The target is maleamate amidohydrolase from Actinomycetota.

Target sequence: MHGPMSDTVILVIDMMNTYRHPDAETLIPHVEPIIDPLSRLVSEAHDRDDVELVYVNDNYGDFSAEFSDIVRSALDGERPDLVEPIVPQHGLRLMTKVRHSAFYATPLAYLLTQLKPDRLVLTGQVTEQCVLYTALDAYVRHFPVVIPRDGVAHIDPALGEAALQMMEQNMGAEIIAAADCLP

Starting nanobody sequence: EVQLVESGGGVVQPGRSLRLSCAASGFAIKFYLMHWVRQAPGKGLEWIGNINSLGVKFYNPSLKSLVTISRDDSTNTLYLQMNSLRAEDTAIYYCARLIIFGETLDGLSGSWGKGTLVTVSS

All structures and outcomes here are computed predictions, not experimental measurements.

## Variant 1: I99→R

When I99→R is introduced into the starting nanobody, predicted binding improves. In CDR3, I99 rests against the target's L75. Arginine keeps that contact and adds a salt bridge to target D76, probably the source of the gain. Binder I100 also settles against L75, while binder L33 loses a backbone hydrogen bond to target E84. This variant becomes the incumbent, the design on which the next swap is made.

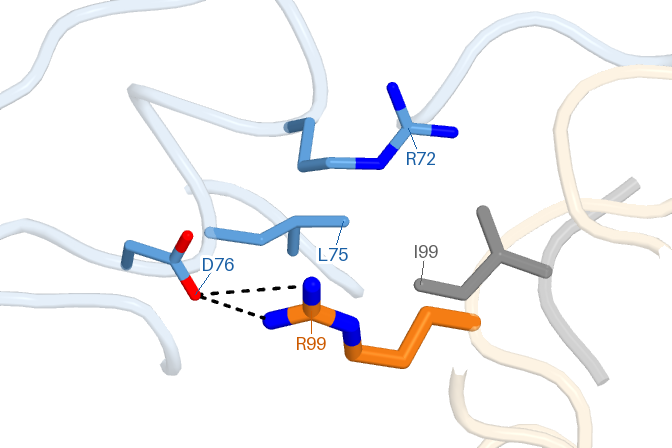
I99→R is shown with the old side chain in gray, the new one in orange, and target R72, L75 and D76 in blue. Dashes in these pictures mark polar contacts in a single prediction; some don't hold up in repeat predictions, and the text doesn't count them.

## Variant 2: S53→V

Here's what S53→V does to the incumbent: it sharply lowers predicted affinity. In CDR2, S53 hydrogen-bonds to target E84 through both backbone and side chain. Valine has no hydroxyl and only grazes target E84 and P85, which likely explains the drop. Binder L33 regains its backbone bond to E84, but that does not compensate, and serine stays.

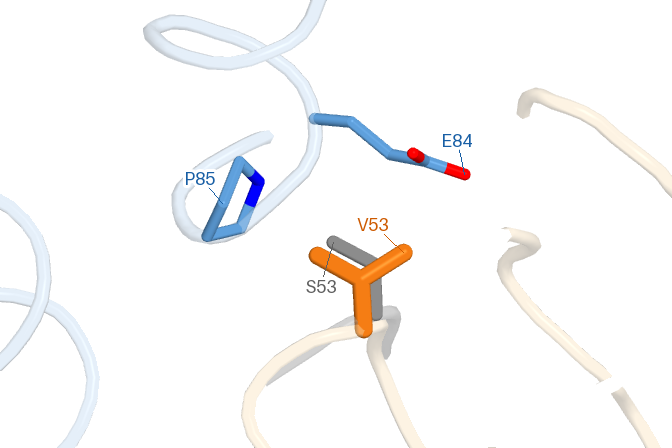
S53→V is shown beside target E84 and P85.

## Variant 3: V56→Y

If V56→Y is made, binding is expected to improve. V56 in CDR2 lies against S39 and R40 on a target helix. Tyrosine extends this packing to target D36 and S43 and hydrogen-bonds to D36. A broad ring with a polar tip seems well suited to this polar surface. The swap is carried forward.

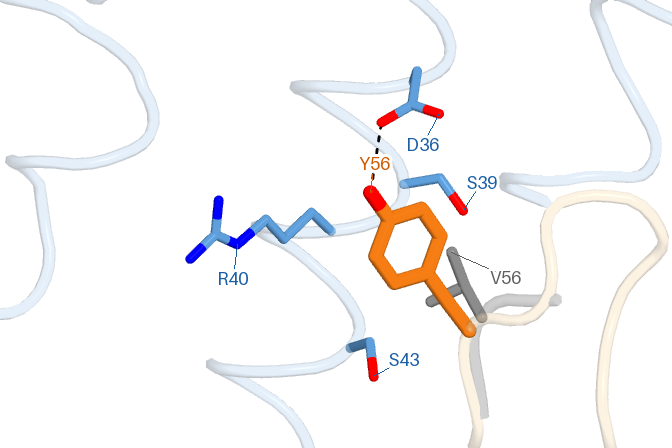
V56→Y is shown with target D36, S39, R40 and S43.

## Variant 4: F31→S/I100→L/F101→V/E103→D

When F31→S/I100→L/F101→V/E103→D is introduced, modelled binding improves. Position 31 in CDR1 has no stable target contact before or after. In CDR3, I100 and F101 only brush the target, whereas L100 nestles against its V87 and Q89, and V101 against its S68 and R72. Position 103 trades a salt bridge with target R72 for packing and a backbone hydrogen bond with target H90, which binder W47 and L105 now also touch.

The loop appears to fit better overall, though no single swap can be credited. All four enter the incumbent.

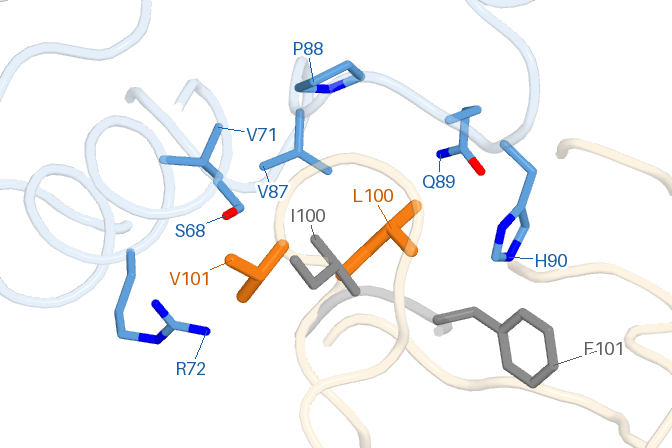
I100→L/F101→V is shown with target S68, V71, R72, V87, P88, Q89 and H90.

## Variant 5: L33→H

Here's what L33→H does: it lowers computed affinity. L33 in CDR1 leans on target E84. Histidine keeps that contact and adds hydrogen bonds to it, but binder L105 loses contact with target H90. That loss, or the cost of stripping water from a polar ring, may outweigh the new bonds. Leucine is retained.

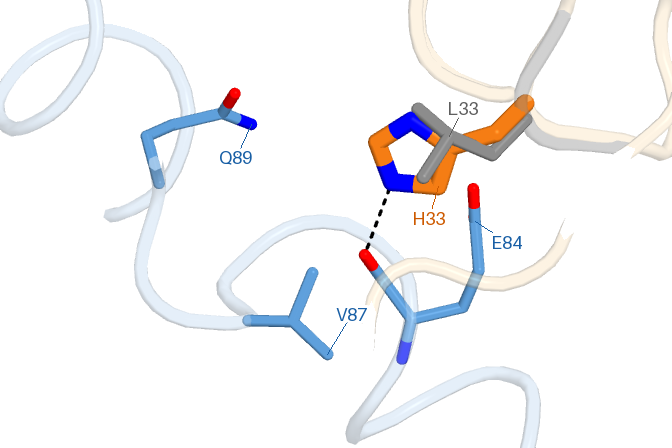
L33→H is shown near target E84, V87 and Q89.

## Variant 6: F58→Y

If F58→Y is made, binding is predicted to suffer badly. F58 in CDR2 sits against target V42, S43, H46 and Q89, and tyrosine loses V42. Binder N52, L54 and Y56 also give up contacts along that helix, although CDR3 gains some elsewhere. The added hydroxyl may fit poorly here and unsettle CDR2. The incumbent stands.

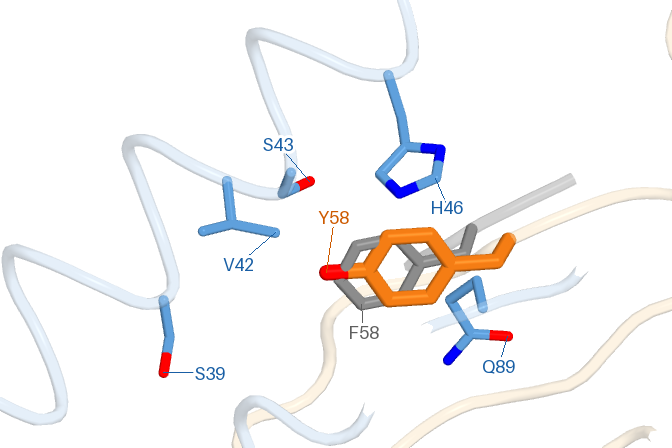
F58→Y is shown with target S39, V42, S43, H46 and Q89.

## Variant 7: Y56→D

When Y56→D is introduced, predicted binding declines steeply. The variant cannot be placed reliably on the target, so its contacts are unknown. Plausibly, aspartate both forfeits the ring's broad packing and brings a negative charge near target D36. Tyrosine stays.

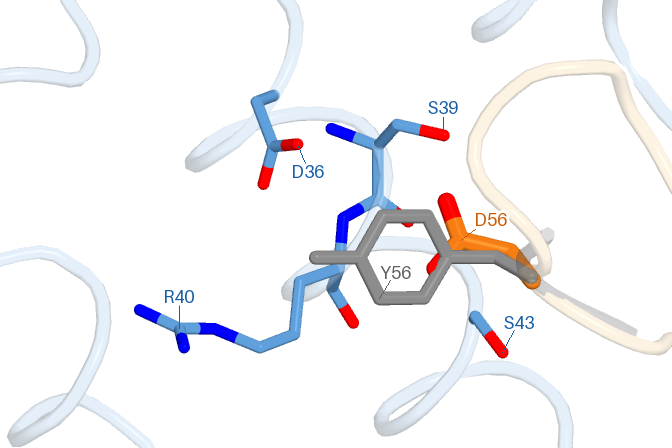
Y56→D is overlaid on the incumbent's pose, with target D36, S39, R40 and S43.

## Variant 8: D103→Q

Here's what D103→Q does: it leaves predicted affinity about the same. Glutamine keeps the backbone hydrogen bond to target H90. It stops packing against that residue, instead touching target L94 and hydrogen-bonding to the backbone of target L92. The exchange brings no clear benefit, so the incumbent keeps D103.

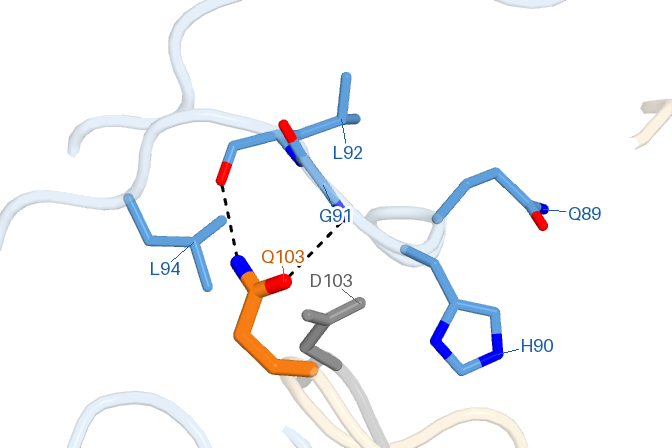
D103→Q is shown with target Q89, H90, G91, L92 and L94.

## Variant 9: L33→S

If L33→S is made, binding is expected to weaken. Serine still touches target E84, but binder L105 again parts from target H90. Since histidine and serine share this loss, leucine may help hold CDR3 in position. L33 remains.

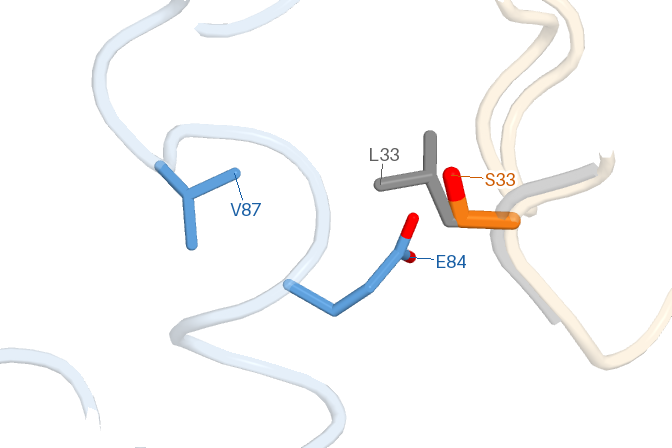
L33→S is shown beside target E84 and V87.

## Variant 10: D103→G

When D103→G is introduced, modelled binding holds roughly steady. Glycine gives up packing against target H90 but preserves the backbone hydrogen bond, and binder Y59 gains a backbone bond to target H46. Together with the glutamine result, this suggests that the backbone matters more than the side chain at 103. The incumbent is unchanged.

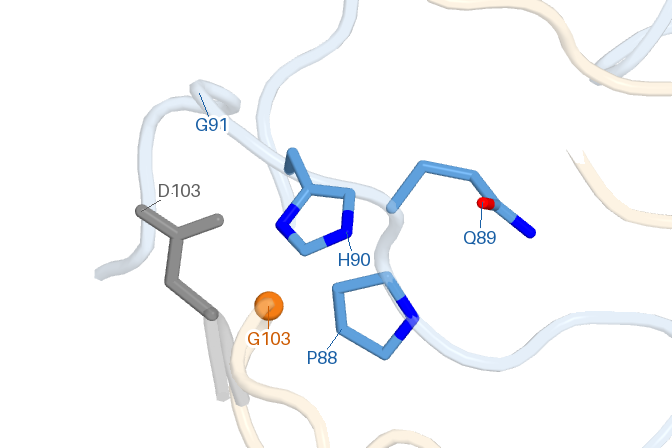
D103→G is shown with target P88, Q89, H90 and G91.

## Variant 11: Y56→R

Here's what Y56→R does: it greatly reduces computed affinity. Arginine replaces tyrosine's hydrogen bond to target D36 with a salt bridge, but puts its positive charge close to target R40 and covers less of the helix. Binder K57 loses its backbone bond to target S43, and CDR3 loses some packing. With opposite charges side by side on the target, a neutral residue seems to fit better than either aspartate or arginine. Y56 is kept.

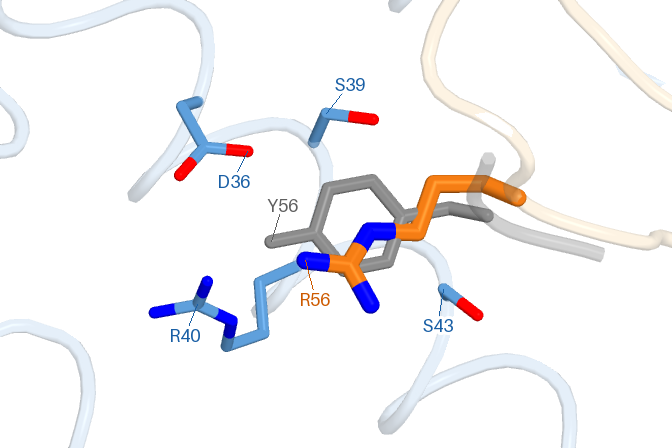
Y56→R is shown against target D36, S39, R40 and S43.

## Variant 12: N52→D

If N52→D is made, binding is predicted to be severely compromised. N52 in CDR2 hydrogen-bonds to target S39 and to the backbone of target P85, and also rests on that proline. No dependable binding arrangement emerges for the variant. A likely reason is that proline's backbone carbonyl needs a hydrogen-bond donor, which asparagine supplies and charged aspartate cannot. Asparagine stays.

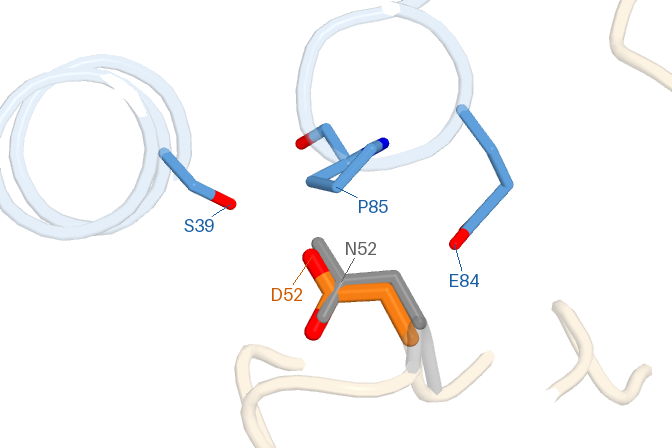
N52→D is overlaid on the incumbent's pose, with target S39, E84 and P85.

## Variant 13: F58→N

When F58→N is introduced, predicted binding falls sharply. Asparagine still reaches target H46 and Q89 but loses V42 and S43. Despite some gains in CDR3, other contacts go too, including the salt bridge from binder K64 to target D49. Both replacements for F58 lose V42, suggesting that this hydrophobic contact matters. The swap is dropped.

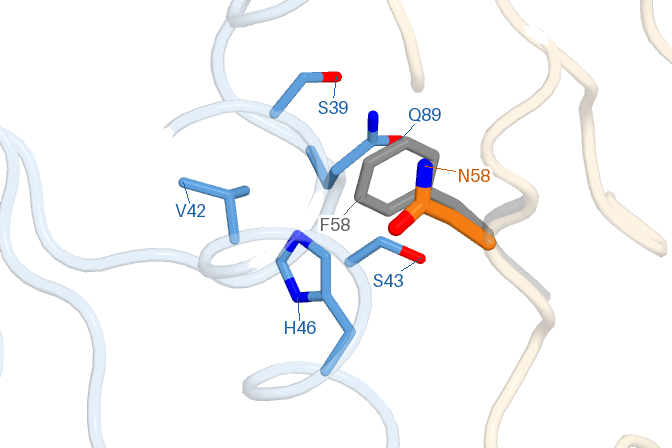
F58→N is shown with target S39, V42, S43, H46 and Q89.

## Variant 14: G102→L

Here's what G102→L does: it leaves modelled affinity essentially unchanged. G102 in CDR3 only skims the target, and leucine likewise just grazes target S68 and R72. The neighboring binder residues L100 and V101 exchange packing partners, apparently to little net effect. The incumbent keeps glycine.

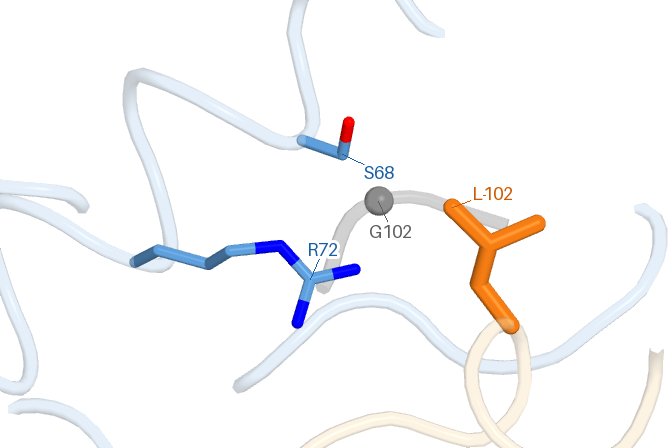
G102→L is shown with the incumbent overlaid on the variant's pose, near target S68 and R72.

## Variant 15: N52→D/L54→F/Y56→F/G102→P

If N52→D/L54→F/Y56→F/G102→P is made, binding is expected to be much weaker. The modelled complex is too uncertain to read contacts from. The swaps remove N52's donor group and Y56's hydroxyl, enlarge L54 where it meets target I35, D36 and P85, and probably stiffen CDR3. N52→D alone gives a large predicted loss, so the other three cannot be judged individually. None is adopted.

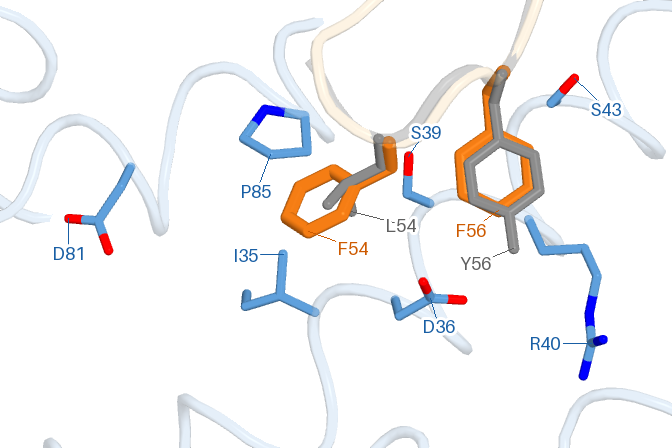
L54→F/Y56→F is overlaid on the incumbent's pose, with target I35, D36, S39, R40, S43, D81 and P85.

## The resulting design

The best design is variant 4, which carries F31→S/V56→Y/I99→R/I100→L/F101→V/E103→D. It is predicted to bind far better than the starting nanobody, and its interface is modelled with confidence.

Final sequence: EVQLVESGGGVVQPGRSLRLSCAASGFAIKSYLMHWVRQAPGKGLEWIGNINSLGYKFYNPSLKSLVTISRDDSTNTLYLQMNSLRAEDTAIYYCARLRLVGDTLDGLSGSWGKGTLVTVSS

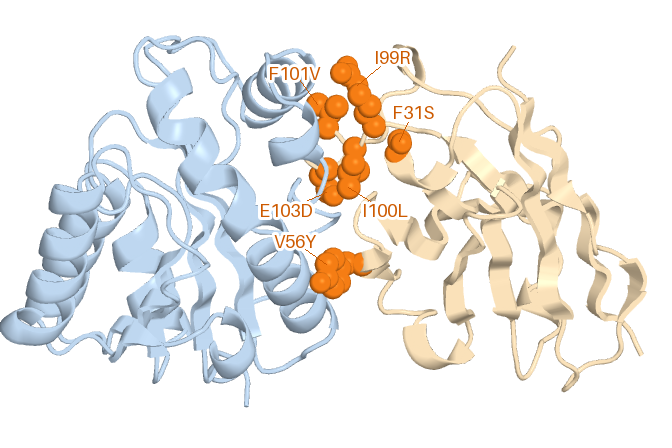
The final complex shows the target in pale blue, the binder in pale orange, and side chains that differ from the start as orange spheres.

## What this target wants

The predictions favor a closely fitted CDR2. It needs an amide at binder position 52 for target S39 and P85, and a small hydroxyl side chain at 53 for target E84. Along the target helix, they favor a neutral tyrosine at 56 spanning D36 to S43, and phenylalanine at 58 reaching V42.

In CDR3, they favor arginine at 99, pairing with target D76 even though target R72 is nearby. Binder L100 and V101 supply aliphatic packing, though they are supported only as part of a group of swaps. Position 102 accepts glycine or leucine, and 103 tolerates glutamine or glycine, both of which keep the backbone bond to target H90. In CDR1, leucine is preferred at 33.

The predictions argue against polar replacements at binder position 33, aspartate at 52, valine at 53, either charge at 56, and added polarity at 58, even a single hydroxyl.